The target is UPF0235 protein BegalDRAFT_0095, from Gammaproteobacteria.

Target sequence: MTFYRWDGADLILSVHVQPRASQTNIVGVHQDRLKIRTTATPVDGQANAELIKLLAKTFGVAKSHITLLQGDTSREKRFKIQSPRQLPPFIEKNE

Starting minibinder sequence: SPENEELEDRLQEIYYPAIMAIAGSIVEEAERRGASPEELAEITFQAFLMYMSMADEADEMIEELLAQQ

The two are predicted to dock like this:
């Protein structure tokens, strides 16, 4: 049901990527995935780099705090956000 | 370059929280004024979009400045 879970202070995100968009941004939540569109293709390392930049800004941390856990060349990706400093409104704090 | 990327990371750790505080102040003011739950949700989402836009512009400015070295 939810696209995220907490692992201690770290956040684990499940993402669905829409490639070849006009810009890179969060589109919304669909089922168990955070939907993100990107200007790059999914098999290109640029897509991963662009997603890491977006997620770093979203969660208020440096890019080095974002780790791609799964889906290097897949539209279905999983990321770890190390100790996020900010949460977007669609994610609740770890309680 | 690796050196510029590390400096960019350090600078982001400074200005992202500052920009967050600006966006957060908007939501706090709306809440203080008695905005309904639906209004707060909309204002919160718009404040988040404003944060993302300001963060993007700051990133671009810093990248430009570092590239001139």
């Amino acid at each position: 049901m939810t696209f995220y879970r907490w692992d201690g202070a770290d956040l684990i995100l499940s993402v669905h990527v829409q490639p070849r968009a006009s810009q890179t941004n969060i589109v919304g939540v669909h089922q168990d995935r955070l939907k993100i569109r990107t200007t790059a293709t999914p098999v290109d390392g640029q897509a991963n780099a662009e997603l890491i930049k977006l997620l770093a800004k979203t969660f208020g941390v440096a890019k080095s705090h974002i780790t791609l856990l799964q889906g290097d060349t897949s539209r279905e990706k999983r990321f770890k956000i190390q100790s996020p400093r900010q949460l977007p409104p669609f994610i609740e704090k770890n309680e | 370059s690796p050196e510029n990327e590390e400096l960019e990371d350090r600078l982001q750790e400074i200005y992202y929280p500052a920009i967050m505080a600006i966006a957060g102040s908007i939501v706090e003011e709306a809440e203080r004024r008695g905005a309904s739950p639906e209004e707060l949700a909309e204002i919160t989402f718009q404040a988040f979009l404003m944060y993302m836009s300001m963060a993007d512009e700051a990133d671009e400015m810093i990248e430009e400045l570092l590239a001139q070295q």

The structures and binding effects described here, however plausible, are computed rather than measured.

What does the replacement A18P do in the binder's first helix?

Prediction: It is advantageous, and is carried forward. Neither alanine nor proline here keeps in contact with the target. Elsewhere, binder E8 now rests against target K63, and binder D59 against target K53. Proline can bend a helix, so the benefit may come from a small change in shape.

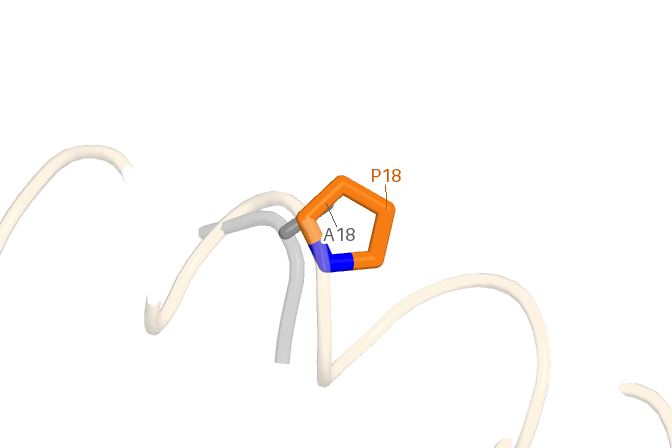
A18P, with no target residue near enough to draw; close-ups show the old side chain in gray, the new in orange and any target residues in blue. Each close-up shows one of several predicted models, with close polar atoms joined by dashes; the text goes by what most predictions agree on, which may be fewer bonds.

What happens when F45M and E60R are made together in the second helix?

Prediction: The pair comes out ahead, and both join A18P in the best design so far. Binder F45 only grazes target P89, whereas the flexible methionine settles against it. Binder position 60 has no lasting target contact before or after. The closer fit at P89 may outweigh contacts lost by binder Q12 and D59, but neither replacement can take the credit alone.

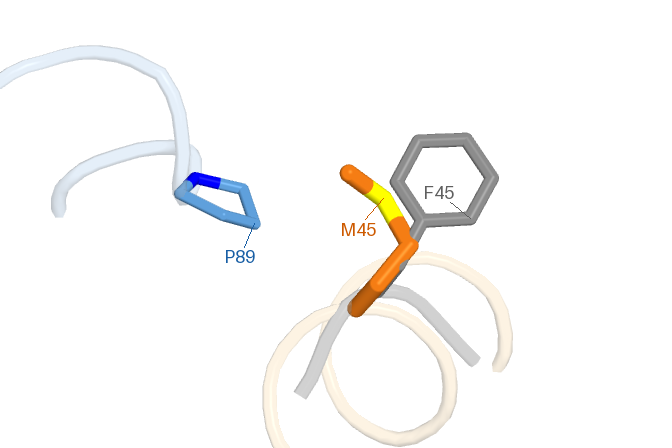
F45M beside target P89.

How does the binder fare with E8Y in the first helix and D59A in the second?

Prediction: It is far less likely to bind, by the model. Binder E8 forms a salt bridge with target K63, and binder D59 with target K57. Neither new side chain carries a charge, and the variant cannot be placed reliably on the target. Losing the bridges is a plausible cause, though either replacement could be responsible.

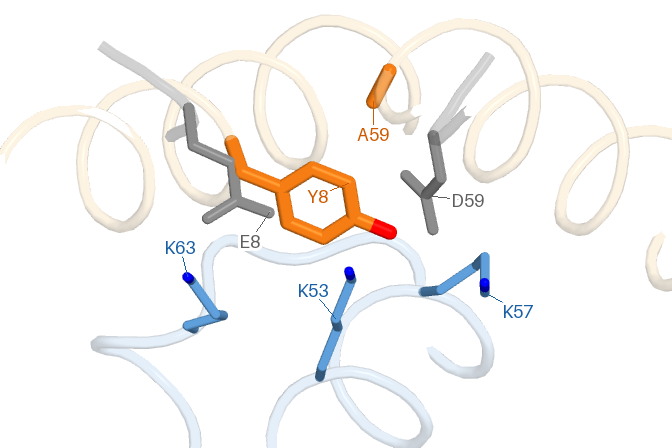
E8Y and D59A laid onto the earlier pose, with target K53, K57 and K63.

What does F48M do in the middle of the second helix?

Prediction: It brings a large loss. The ring of binder F48 lies against target T58, P88 and P89, and with methionine the binding arrangement becomes uncertain. Aromatic faces fit well against proline rings, which suggests that this patch needs shape as well as hydrophobicity.

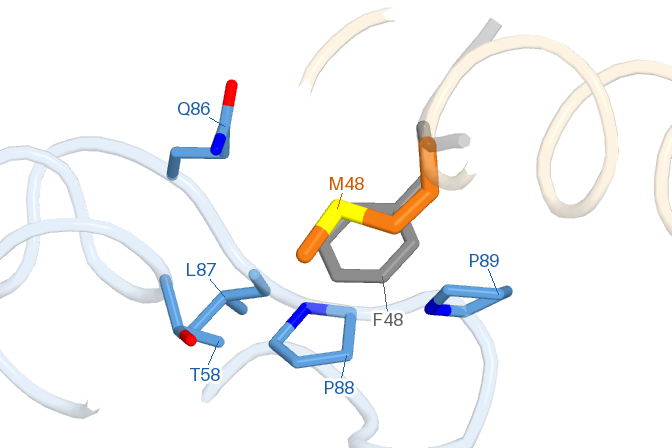
F48M with target T58 and Q86 through P89.

And M52E, one turn further along?

Prediction: The variant falls far behind. Binder M52 nestles against target K57 and T58. Glutamate instead hydrogen-bonds to target N25 and the backbone of I26, and the binder shifts, losing its E8 bridge to target K63 and its M45 contact with target P89. The new contacts apparently do not make up for putting a charge where a nonpolar side chain fits.

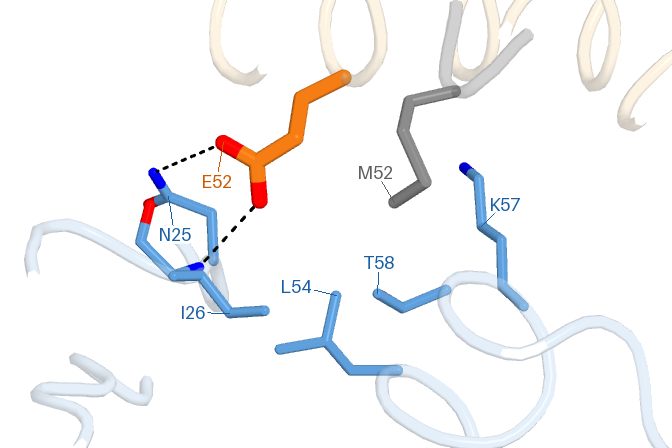
M52E with target N25, I26, L54, K57 and T58.

What follows from M20K in the first helix?

Prediction: The design is expected to bind worse. Binder M20 touches target G60, R85 and Q86, while lysine keeps only Q86; binder M52 also loses touch with target K57. A positive charge may be unwelcome so near the target's R85.

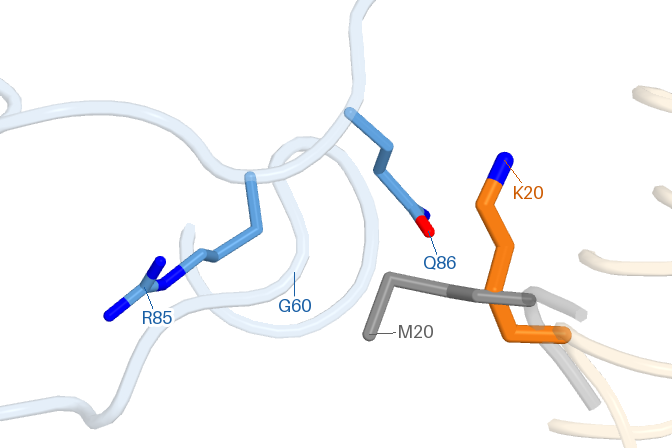
M20K with target G60, R85 and Q86.

How does D59M fare as a single replacement?

Prediction: It is very damaging. Methionine cannot reproduce the salt bridge from binder D59 to target K57, and no dependable bound structure emerges. This step shows that changing D59 is enough for a large predicted loss even with binder E8 intact, perhaps because an acid suits this lysine-rich face of the target.

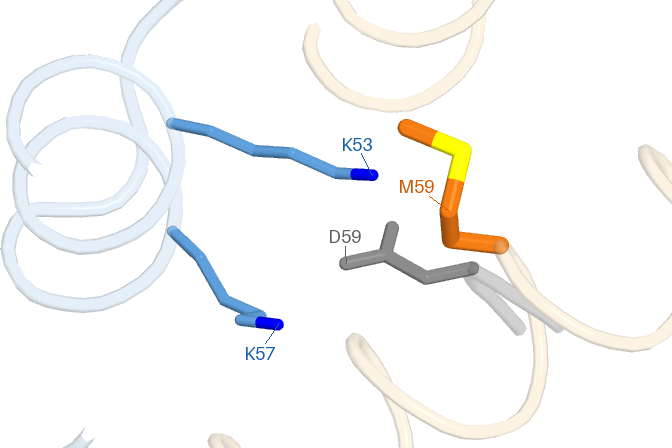
D59M laid onto the earlier pose, with target K53 and K57.

What about Y51G in the second helix?

Prediction: Binding becomes much less likely. Binder Y51 hydrogen-bonds to the backbone of target K57 and leans on target Q86. With glycine, the model cannot settle where the binder sits. Removing the side chain presumably costs these interactions, and glycine may also loosen the helix.

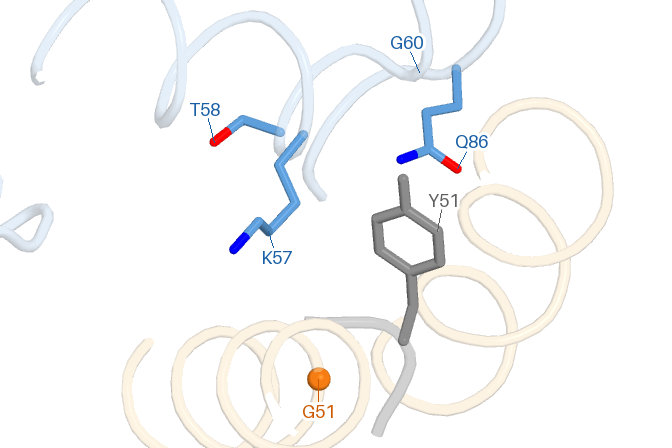
Y51G with target K57, T58, G60 and Q86.

Where does F48L leave the design?

Prediction: It ends up far behind the best design so far. The phenylalanine's fit against target T58, P88 and P89 gives way to an uncertain placement. Leucine and methionine are both hydrophobic and both fare badly, strengthening the inference that the broad, flat ring matters.

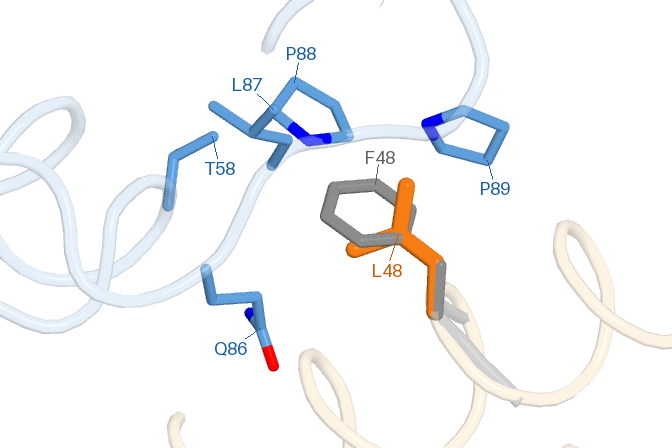
F48L laid onto the earlier pose, with target T58 and Q86 through P89.

What is the effect of Q46L, also in the second helix?

Prediction: It is tolerated, with no clear gain, and is not kept. Neither side chain steadily engages the target, which may explain the indifference. Binder E8 loses its bridge to target K63 and binder M20 its contact with target R85, so those interactions seem dispensable here.

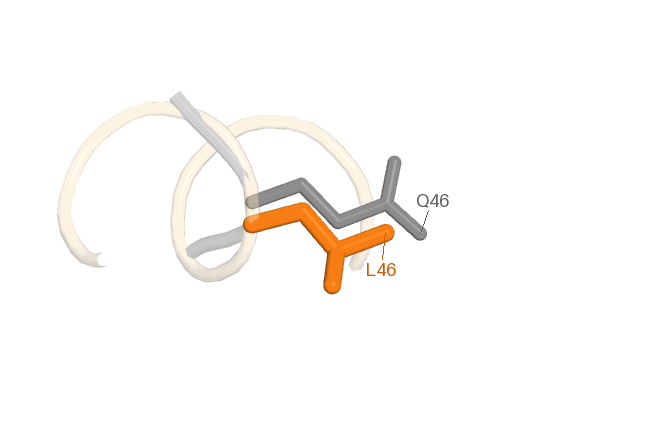
Q46L, with no target residue near enough to draw.

What does D56P do in the same helix?

Prediction: The result is a large loss. Binder D56 both lies against target K57 and pairs with its charge, while the proline variant has no trustworthy bound position. Proline removes the acid and a backbone hydrogen-bond donor, so lost attraction, a distorted helix or both could be to blame.

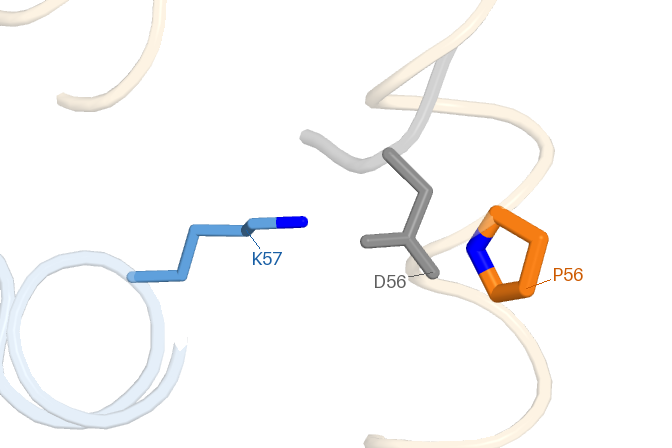
D56P beside target K57.

How does the design respond to Y51L?

Prediction: It is modelled to bind far worse. Leucine offers nonpolar bulk but cannot make the tyrosine's hydrogen bond to the backbone of target K57, and the complex is again poorly defined. A hydrophobic, helix-friendly side chain is apparently not enough.

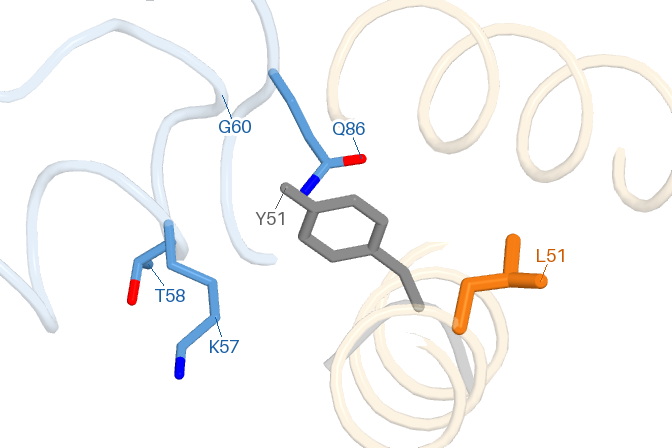
Y51L laid onto the earlier pose, with target K57, T58, G60 and Q86.

What comes of A55W, one turn beyond that tyrosine?

Prediction: It is strongly damaging. The binder's small A55 sits against target K57. Tryptophan reaches target A56, K57 and G60, but binder Y16 and D59 lose their hold on K57, and binder M20 leaves target Q86. The large ring probably crowds a close-fitting spot, gaining contact at its neighbours' expense.

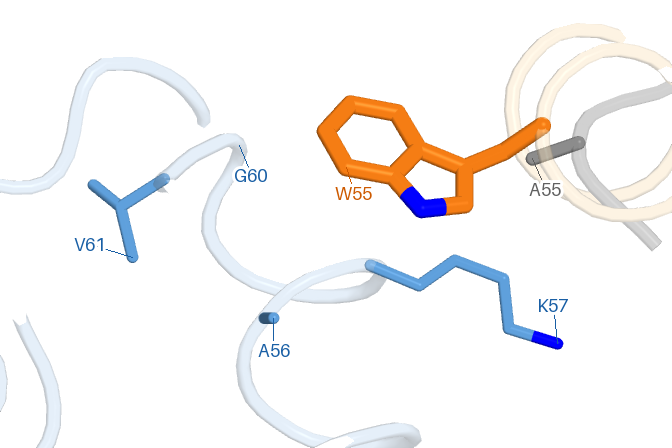
A55W with target A56, K57, G60 and V61.

What happens when M20D puts an acid in the first helix?

Prediction: The design comes out about level, and methionine stays. Of target G60, R85 and Q86, aspartate touches only R85. Binder D9 and Q12 gain hydrogen bonds to the backbone of target S64 and K63, respectively, possibly offsetting the loss of binder F48's contact with target T58 and binder D59's bridge. Compared with lysine, this suggests that the sign of the charge matters near R85.

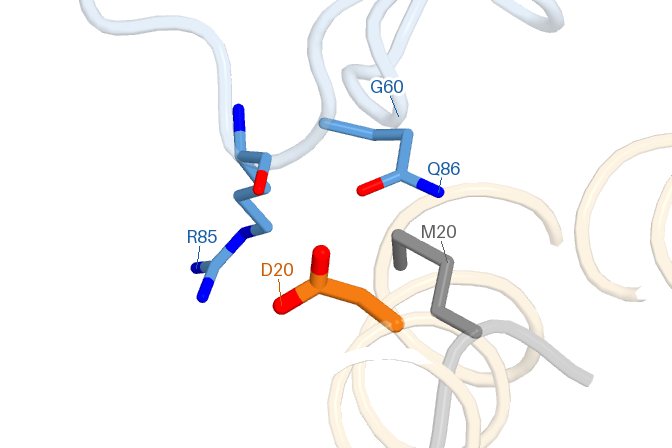
M20D with target G60, R85 and Q86.

And Y51F, which removes the tyrosine's hydroxyl group?

Prediction: There is a large loss. The ring that meets target Q86 remains, yet the binder finds no convincing placement. This step isolates the hydroxyl, and its hydrogen bond to the backbone of target K57 is the likeliest thing missing from the glycine, leucine and phenylalanine variants alike.

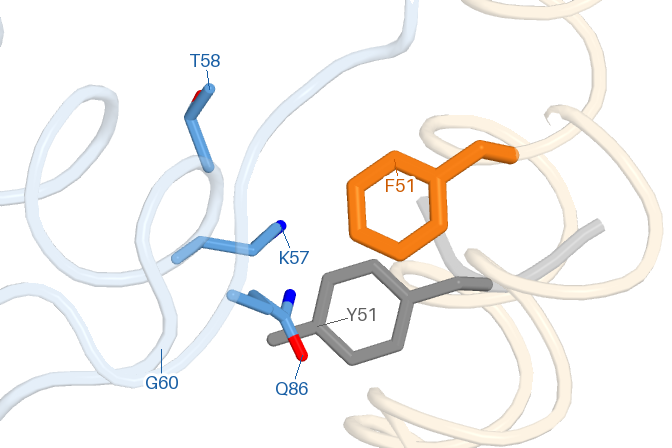
Y51F with target K57, T58, G60 and Q86.

What does Q12F do in the first helix?

Prediction: It is highly advantageous, and joins the best design so far. Binder Q12 merely brushes target K63, whereas phenylalanine lies across the target loop at G60, V61 and A62. Those small and nonpolar residues plausibly offer a good seat for a ring. Binder E13 also gains a salt bridge with target R85, and binder F48 reaches target L87. Binder M20 leaves target Q86 and binder D59 loses its bridge, so that bridge alone may not explain the earlier sensitivity of position 59.

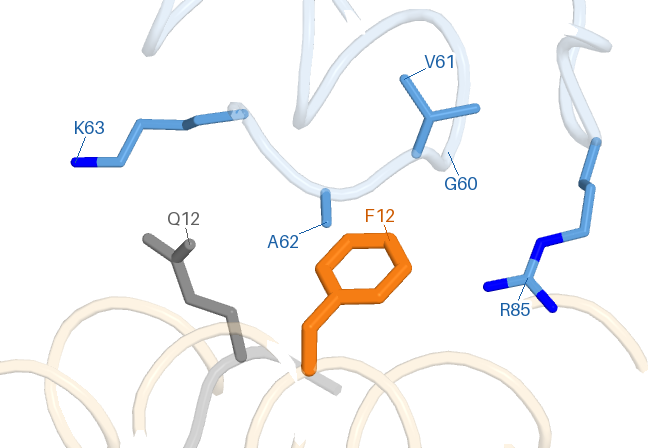
Q12F with target G60 through K63 and R85.

How does F12L compare with this new design?

Prediction: It comes out far behind, and phenylalanine stays. Leucine gives up target G60, V61 and A62 and only skims K63. New contacts from binder Y16 to target G60 and binder M20 to target Q86 do not compensate. The loop seems to reward the reach and flat surface of the ring.

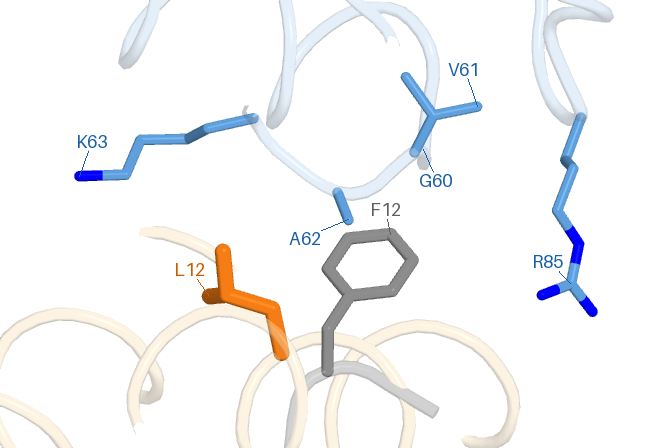
F12L with target G60 through K63 and R85.

What difference does M20T make?

Prediction: It is roughly neutral, and is not carried forward. Binder M20 now contacts only target R85, and threonine does the same. Binder Y51 gains a hydrogen bond to the backbone of target G60, while binder D56 fits less closely against target K57. A long hydrophobic side chain appears unnecessary at position 20.

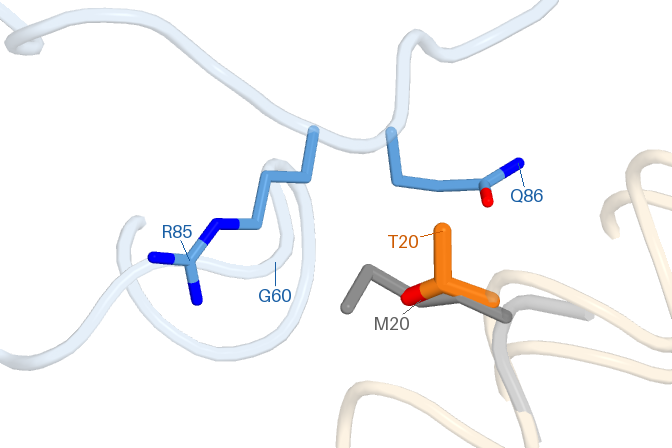
M20T with target G60, R85 and Q86.

The best design overall carries Q12F, A18P, F45M and E60R. It is predicted to bind far better than the start, with a confidently modelled interface.

Final sequence: SPENEELEDRLFEIYYPPIMAIAGSIVEEAERRGASPEELAEITMQAFLMYMSMADEADRMIEELLAQQ

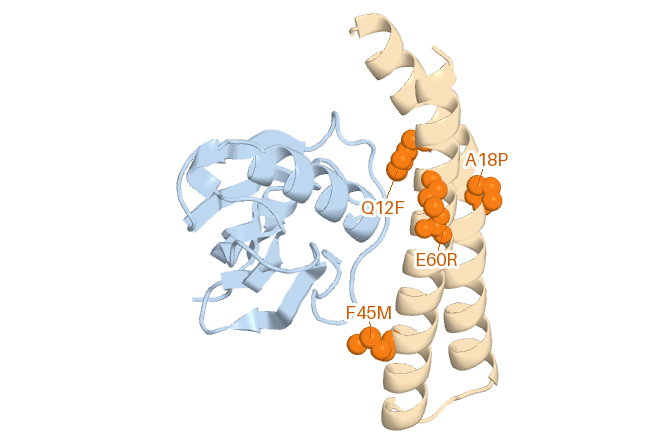
The final complex, with the target pale blue, the binder pale orange and side chains that differ from the start as orange spheres.

What, then, does this target want from a binder? The predictions favor aromatic rings on its loops: binder F12 across target G60 to A62, and binder F48 against target T58 and Q86 to P89. Around target K57, they favor the binder's Y51 with its hydroxyl, a nonpolar M52, a small A55 and an acidic D56. They also favor keeping binder D59, although its final role is unclear. Binder E8, E13 and E63 supply acids for target K63, R85 and K53, respectively, and binder M45 meets target P89, though none of these is tested alone.

Binder positions 20 and 46 look more forgiving. The changes to avoid, by the model, are lysine at 20, trading the rings at 12 or 48 for aliphatic chains, losing the hydroxyl at 51, an acid at 52, bulk at 55 and proline at 56.